The target is shikimate kinase, a bacterial enzyme that phosphorylates shikimate on the route to aromatic amino acids.

Target sequence: MIMKKNTFKFNNNRSIVLIGMMGVGKTSIGKLLSNETLLPFYDSDNEIESALDLSIKDIFEKYGENYFRNKEVEIFESLINREQSIIASGGGSFVNQKTQKKIKENCISIWLNASEETLLERLKNTTKRPLLDVDNRKEILLSLLKEREREYSKANIEIIVDGLDKSLIIKKILKSLEDYFIIDKQ

The starting design is a 63-residue minibinder with three helices: QSDSFSFPAALWALLRILDENPGNERVSRLVGEAFRLLKKYREEGDKEKGREVFREFLREVSQ

Predicted complex (target, then binder):
């Protein structure tokens, strides 16, 4: 264990929010980071679904996108007001300006930055392999990537994940957080 | 209206629905058709048509 468990709690109460494209590993990295830091883990999309007892798809269908984005802001506000935690955000959360503002003001945001090639490689390794699904997912994913990188680059910390396994990604995250807290300690 | 439709959000929803319905040929076809039209209307700057496409897609995928 690289980092002792109390560094974050002693000098900084801000939650850590993982930002990035769908498929970049925010949930799995978030859970591993939670284990290393002993901070609780939340997935913001799961929290929205639990609060409404509906899937994200059903929320969009029944109430529309605007309702979902407003609820998203509310859920982040609730999570920020809980104990210090690791939060995996939905891919659209940091693009929502109200949510982005809450995160920037109250959290340490970490962009898990994956190249086109890395995202496509992860797509090919899914457990389901219907050809039409793969083609559609590829085209939509690439379109979303082009539109979201500008906003994701506003995160506090950038971790390039290309070519790294999860163990190395966690080590890089912990090192970046230590450096961030050292500057903040002054 | 000011808070309504955005093309990126619609595309994110398409991707999510596709992932939630693995191997469903009808859903895959509907997603592909919706994406093609959303891409077209985004290029034309026609948010109202984009909204109509997305609403119809949601209606059809719910059947």
């Amino acid at each position: 264990m690289i980092m002792k468990k109390n560094t974050f709690k002693f000098n900084n109460n801000r939650s850590i929010v993982l930002i990035g494209m769908m498929g970049v590993g925010k949930t799995s990295i978030g859970k591993l980071l939670s284990n290393e830091t002993l901070l609780p883990f939340y997935d913001s999309d799961n929290e929205i679904e639990s609060a409404l007892d509906l899937s994200i798809k059903d929320i969009f269908e029944k109430y529309g996108e605007n309702y979902f984005r407003n609820k998203e802001v509310e859920i982040f506000e609730s999570l920020i007001n809980r104990e210090q935690s690791i939060i995996a955000s939905g891919g659209g959360s940091f693009v929502n300006q109200k949510t982005q503002k809450k995160i920037k003001e109250n959290c340490i945001s970490i962009w898990l930055n994956a190249s086109e090639e890395t995202l496509l490689e992860r797509l090919k390794n899914t457990t389901k392999r219907p050809l039409l699904d793969v083609d559609n997912r590829k085209e939509i994913l690439l379109s979303l990537l082009k539109e979201r990188e500008r906003e994701y680059s506003k995160a506090n910390i950038e971790i390039i994940v290309d070519g790294l396994d999860k163990s190395l990604i966690i080590k890089k995250i912990l090192k970046s957080l230590e450096d961030y807290f050292i500057i903040d300690k002054q | 209206q000011s808070d309504s439709f955005s093309f990126p959000a619609a595309l994110w929803a398409l991707l999510r629905i596709l992932d939630e319905n693995p191997g469903n040929e009808r859903v895959s076809r509907l997603v592909g058709e919706a994406f093609r039209l959303l891409k077209k209307y985004r290029e034309e700057g026609d948010k109202e048509k984009g909204r109509e496409v997305f609403r119809e897609f949601l209606r059809e995928v719910s059947q």

The site on the target is largely helical. One side runs from Ile56 to Asn66 and the other from Arg129 to Glu147, with Met22 contributing from a separate loop.

All structures and binding changes here come from computational modelling, not measurement. Each candidate carries mutations to the best binder so far, called the reference.

## Candidate 1: positions 2 and 5

Ser2 to Pro and Phe5 to Tyr alter the binder's opening loop. Ser2 has no steady partner, and Phe5 only grazes target Glu65. Against the reference, predicted binding is judged better, so both mutations are kept.

Neither new residue holds a steady contact. Elsewhere, binder Phe7 gains target Glu147 and binder Leu11 gains target Ile140 and Ser143, while losses include binder Arg16's salt bridge to target Asp45. The benefit may be indirect, through the seating of helix 1.

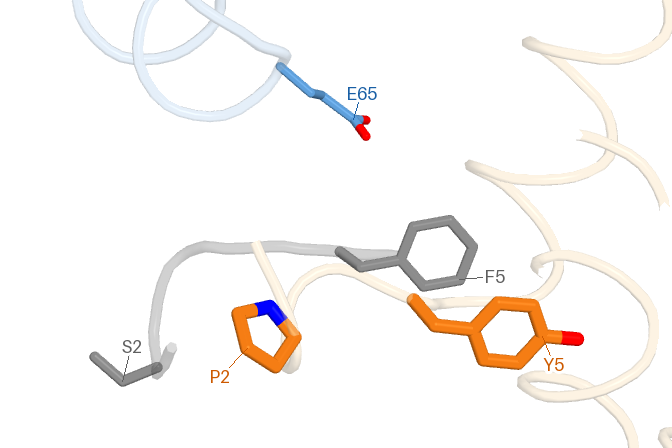
Ser2 to Pro and Phe5 to Tyr with target Glu65, showing old side chains in gray, new ones in orange and target residues in blue. In every panel, a dashed line is a polar contact in that particular model; the text counts only contacts that most of the models share.

## Candidate 2: positions 18, 20, 32 and 39

The mutations are Leu18 to Phe, Glu20 to Asn, Gly32 to Glu and Lys39 to Ala. In helix 1, Leu18 rests against target Asn136 and Arg137, and Glu20 against Lys57. In helix 2, Gly32 skims target Asn136 and Lys39 has no steady partner. With these changes, the complex is predicted to be far less stable.

No reliable pose emerges, so contacts cannot identify the cause.

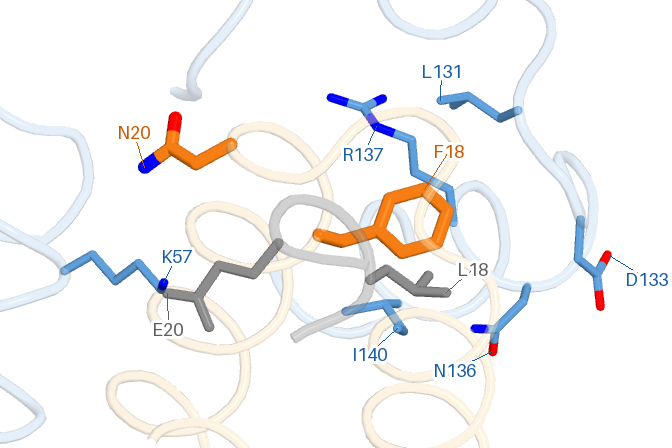
Leu18 to Phe and Glu20 to Asn, with target Lys57, Asn136 and Arg137.

## Candidate 3: positions 9, 15, 16 and 18

Helix 1 takes Ala9 to Arg, Leu15 to Ala, Arg16 to Asn and Leu18 to Arg. On the target, Ala9 meets Glu65, Leu15 meets Met22, Arg137 and Ile140, Arg16 brushes Ile56 and Lys57, and Leu18 meets Asn136 and Arg137. Together the mutations make predicted binding far weaker.

The binder cannot be placed confidently. Shrinking Leu15 may remove hydrophobic packing, and target Arg137 may repel the new Arg18.

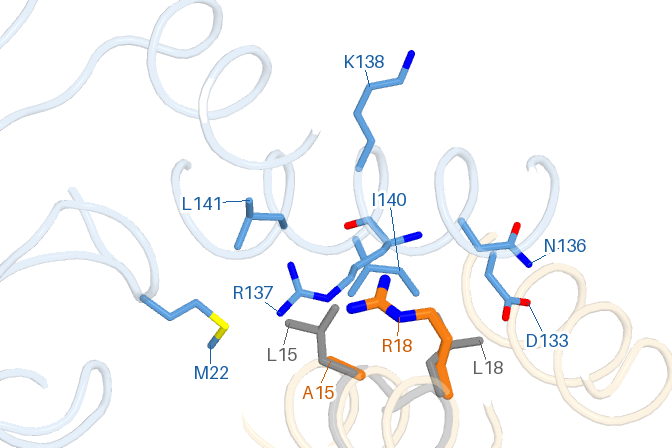
Leu18 to Arg and Leu15 to Ala, laid onto the reference pose, with target Met22, Arg137 and Ile140.

## Candidate 4: position 14

Leu14 to Ile changes a helix 1 residue lying against target Ile140. I'd call it about neutral for predicted binding, and the reference keeps Leu14.

Ile14 retains that contact, suggesting that either branching pattern fits.

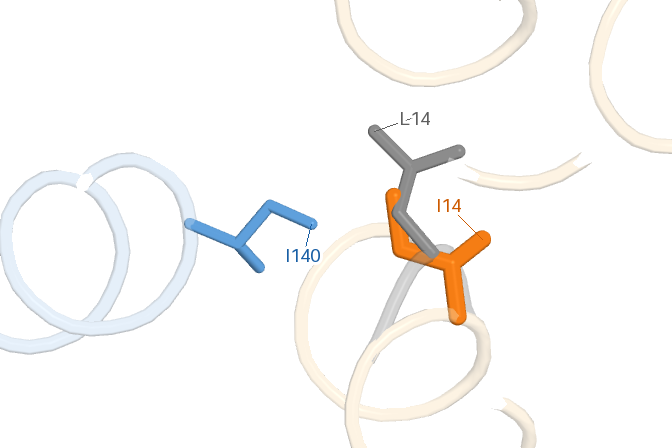
Leu14 to Ile, with target Ile140.

## Candidate 5: positions 8 and 19

Pro8 to Ile and Asp19 to Ala both fall in helix 1. Pro8 touches target Glu147, and Asp19 forms salt bridges with target Arg129 and Arg137. This binder is predicted to engage less tightly than the reference.

The pose shifts. Ile8 reaches target Val95 as well as Glu147, but Ala19 holds nothing steadily, and binder Leu15 leaves target Met22. Lost charge pairing is a likely cause, although replacing the proline may also matter.

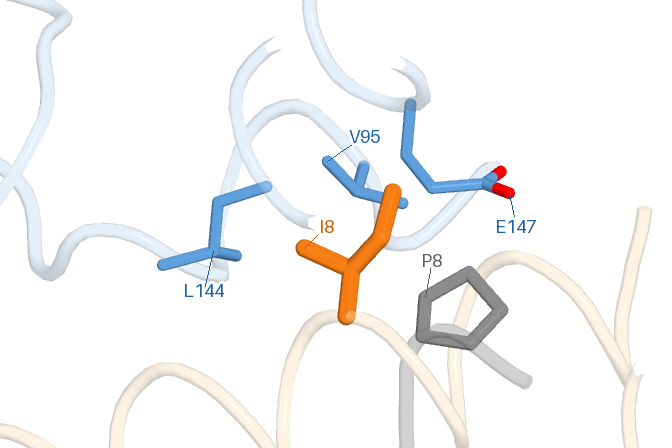
Pro8 to Ile, with target Val95, Leu144 and Glu147.

## Candidate 6: positions 14, 18, 19 and 42

Leu14 to Phe, Leu18 to Lys, Asp19 to Asn and Arg42 to Lys come together. The leucines cover target Ile140, Asn136 and Arg137, Asp19 pairs with the target arginines, and Arg42 in helix 2 pairs with target Glu147. Computed binding is judged far worse than the reference's.

The pose is uncertain. Removing a negative charge and adding a positive one near target Arg137 plausibly spoils the electrostatic match.

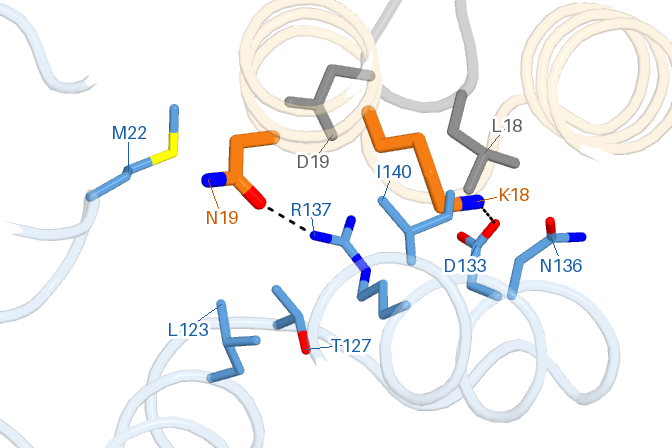
Leu18 to Lys and Asp19 to Asn, with target Asp133, Asn136 and Arg137.

## Candidate 7: position 18

Leu18 to Ile replaces a residue that contacts target Asn136 and Arg137 and makes a backbone hydrogen bond to Arg129. The complex is expected to be about as stable as before, so Leu18 stays.

Ile18 keeps only Asn136, to which binder Ser28 gains a hydrogen bond. The gain may offset the losses.

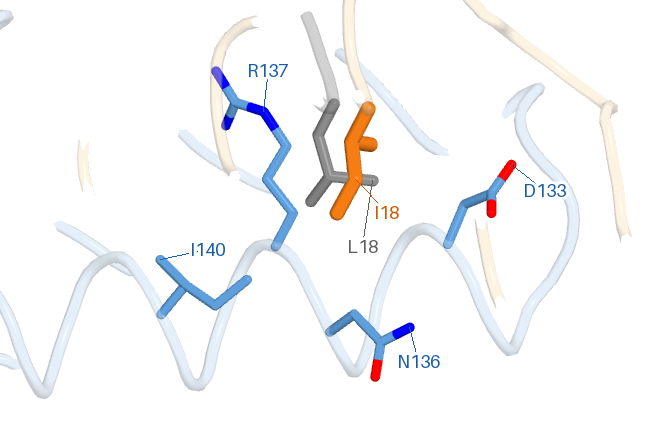
Leu18 to Ile, with target Asn136 and Arg137.

## Candidate 8: positions 1 and 7

Gln1 to Tyr accompanies Phe7 to Asn. The terminal Gln1 grazes target Asn66, and Phe7 in helix 1 leans on target Glu147. The pair makes modelled binding weaker.

Tyr1 finds no steady partner, and Asn7 hardly reaches Glu147. Binder Leu11 and Trp12 lose target Ile140 and Phe60, respectively. A ring at position 7 may help seat the helix.

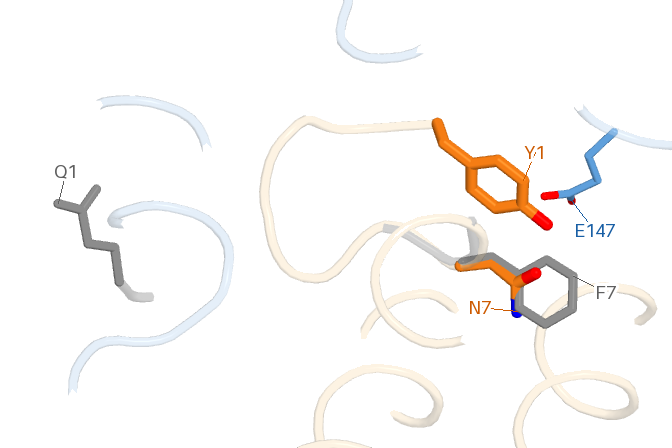
Gln1 to Tyr and Phe7 to Asn with target Glu147, the old binder laid onto the new pose.

## Candidate 9: positions 11, 15, 19 and 42

This candidate combines Leu11 to Val, Leu15 to Ile, Asp19 to Val and Arg42 to Lys. Leu11 sits against target Ile140, Ser143 and Leu144, and Leu15 against Met22, Arg137 and Ile140, while Asp19 and Arg42 supply salt bridges. I'd call the set a heavy loser for predicted binding.

There is no dependable pose to inspect. Asp19's charge is gone, and the beta-branched valines and isoleucine may also destabilize helix 1.

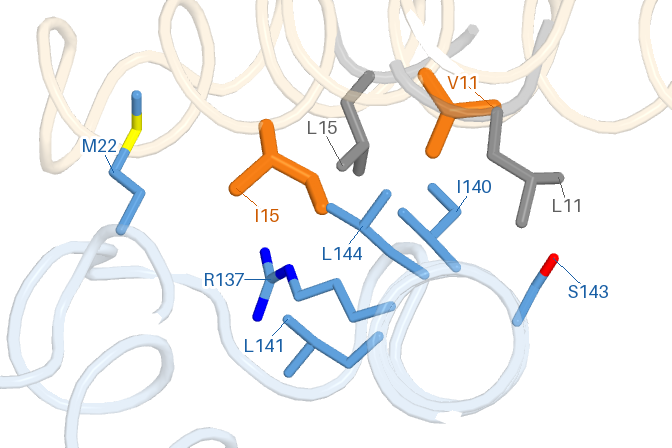
Leu15 to Ile and Leu11 to Val, with target Met22, Ile140 and Leu144.

## Candidate 10: positions 1, 7, 16 and 35

The mutations are Gln1 to Asn, Phe7 to Tyr, Arg16 to Leu and Phe35 to His. Gln1 grazes target Asn66, Phe7 meets Glu147, and Arg16 skims Ile56 and Lys57. Phe35, in helix 2, covers target Glu139, Ile140 and Ser143. This binder is predicted to engage more tightly and becomes the reference.

Asn1 has no steady contact, and Tyr7 keeps Glu147. Leu16 settles against target Lys57, perhaps because it can pack along the lysine's carbon chain without charge repulsion. His35 preserves the ring's contacts and adds a hydrogen bond to target Ser143. Either could help, but neither is tested alone.

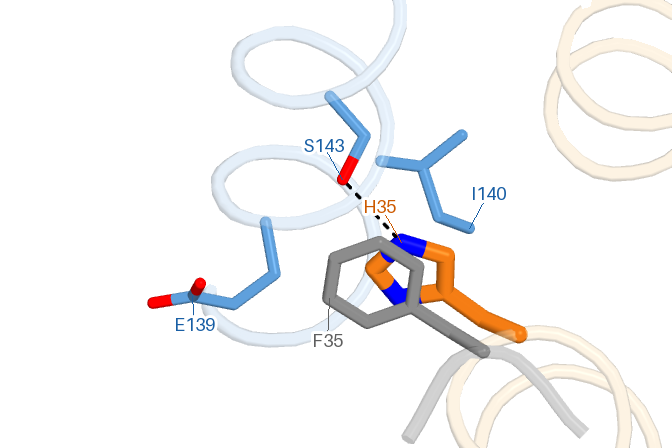
Phe35 to His, with target Glu139, Ile140 and Ser143.

## Candidate 11: position 23

Gly23 to Ser alters the loop after helix 1, where glycine makes a backbone hydrogen bond to target Asp133. Compared with the reference, predicted binding is judged better, and Ser23 is carried forward.

Serine keeps the bond and adds packing against target Pro130. Its small side chain probably fills space that glycine leaves empty.

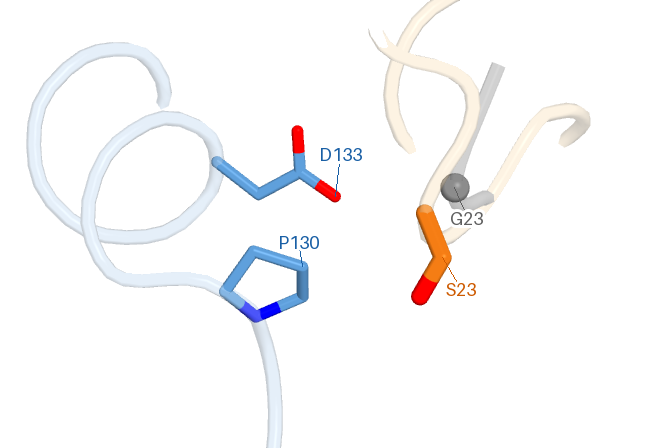
Gly23 to Ser, with target Pro130 and Asp133.

## Candidate 12: positions 14, 16, 20 and 23

Next come Leu14 to Met, Leu16 to Arg, Glu20 to Asp and Ser23 to Gly. Leu14 touches target Ile140, Leu16 and Glu20 share Lys57, the latter through a salt bridge, and Ser23 meets Pro130 and Asp133. If the binder acquires these mutations, the modelled complex is far less stable.

Met14 and Gly23 only brush the target, and Arg16 and Asp20 lack steady partners. Aspartate may be too short to reach Lys57, and arginine may be repelled by it.

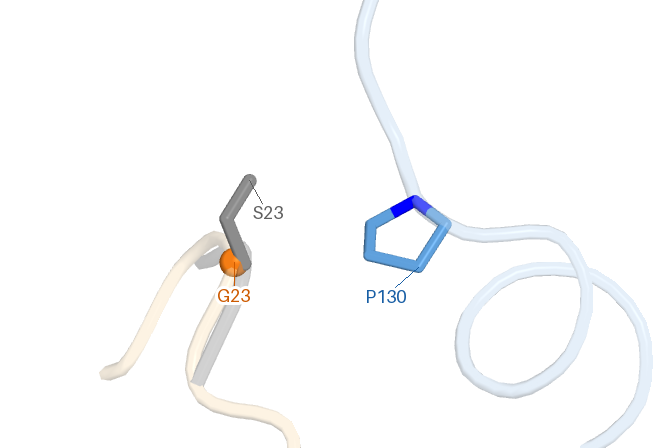
Ser23 to Gly with target Pro130, the old binder laid onto the new pose.

## Candidate 13: positions 6 and 16

Ser6 to Thr is paired with Leu16 to Arg. Ser6, in the opening loop, hydrogen-bonds to target Glu65 through backbone and side chain, while Leu16 lies on target Lys57. These mutations make predicted binding far weaker.

Thr6 merely grazes target Glu65, Arg16 grazes Glu61, and binder Glu20 loses its salt bridge to Lys57. Charge repulsion is again plausible, though the lost hydrogen bonds may matter as much.

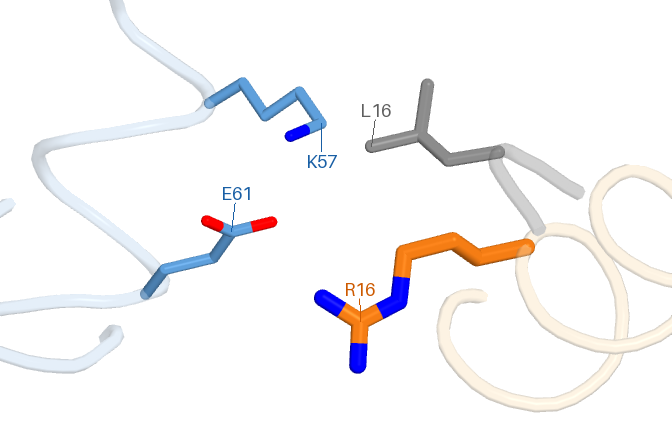
Leu16 to Arg, with target Lys57 and Glu61.

## Candidate 14: positions 1 and 18

Asn1 to Ser joins Leu18 to Trp. Asn1 now lightly touches target Phe60, Glu61, Tyr63 and Gly64, and Leu18 contacts Asn136 and Arg137. I'd call the pair a loser for predicted binding, by a wide margin.

Trp18 adds target Asp133 and Ile140, but binder Ser23 loses Pro130 and Asp133, and binder Ser28 loses Leu132. The bulky ring seems to gain its contacts by displacing its neighbours.

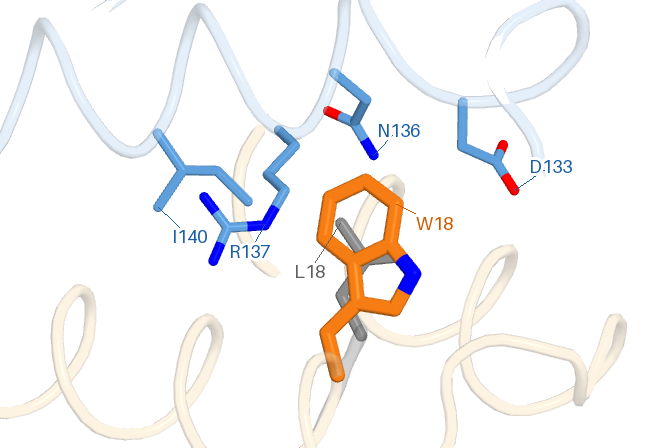
Leu18 to Trp, with target Asp133, Asn136, Arg137 and Ile140.

## Candidate 15: positions 18 and 31

Leu18 to Phe comes with Val31 to Lys. Leu18 rests on target Asn136 and Arg137, and Val31 in helix 2 just reaches Ile140. This binder is expected to engage far less tightly than the reference.

Its placement is unresolved. Crowding at position 18 would fit the other aromatic substitutions there, but a charge beside hydrophobic target Ile140 could also be costly.

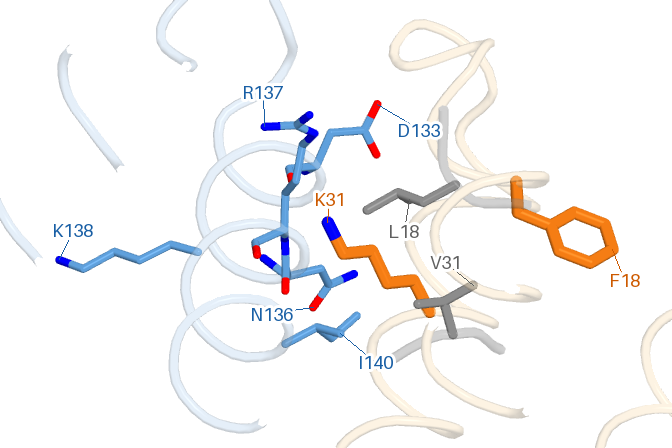
Leu18 to Phe and Val31 to Lys, laid onto the reference pose, with target Asn136, Arg137 and Ile140.

## Candidate 16: position 55

Arg55 to Gln changes a helix 3 residue with no steady target contact. Its computed binding is judged worse than the reference's, so Arg55 stays.

Gln55 also lacks a partner, while the distant binder Ser6 loses its backbone hydrogen bond to target Glu65. Local contacts do not explain this result.

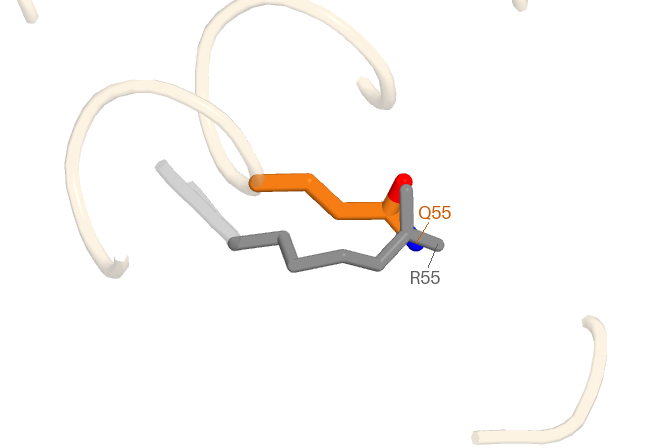
Arg55 to Gln, with no target residue close enough to draw.

## What the target wants

The best design is candidate 11, which includes the mutations of candidates 1 and 10. Its interface is modelled confidently, and it is predicted to bind far better than the start.

Final sequence: NPDSYSYPAALWALLLILDENPSNERVSRLVGEAHRLLKKYREEGDKEKGREVFREFLREVSQ

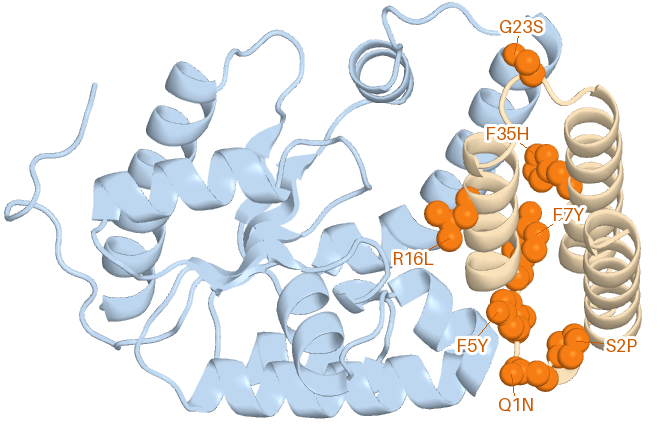
The final complex, with the target pale blue, the binder pale orange and side chains that differ from the start as orange spheres.

The predictions favor a hydrophobic face on binder helix 1: Leu11, Leu14 and Leu15 around target Ile140, Trp12 against target Ile56 and Phe60, and an aromatic residue at 7 beside target Glu147. Positions 14 and 18 accept leucine or isoleucine.

Around this face, they favor complementary charges. Binder Asp19 pairs with target Arg129 and Arg137, Glu20 with Lys57, and Arg42 with Glu147, while an uncharged Leu16 lies beside Lys57. Hydrogen bonds secure the edges, from binder Ser6 to target Glu65, Ser23 and Ser28 to Asp133, and His35 to Ser143. Only serine at 23 shows its benefit in isolation.

On the evidence of combined mutations, the predictions disfavor aromatic or positive residues at binder position 18, a return to arginine at 16, loss of the acid at 19, and smaller side chains at 7, 11, 15 or 20.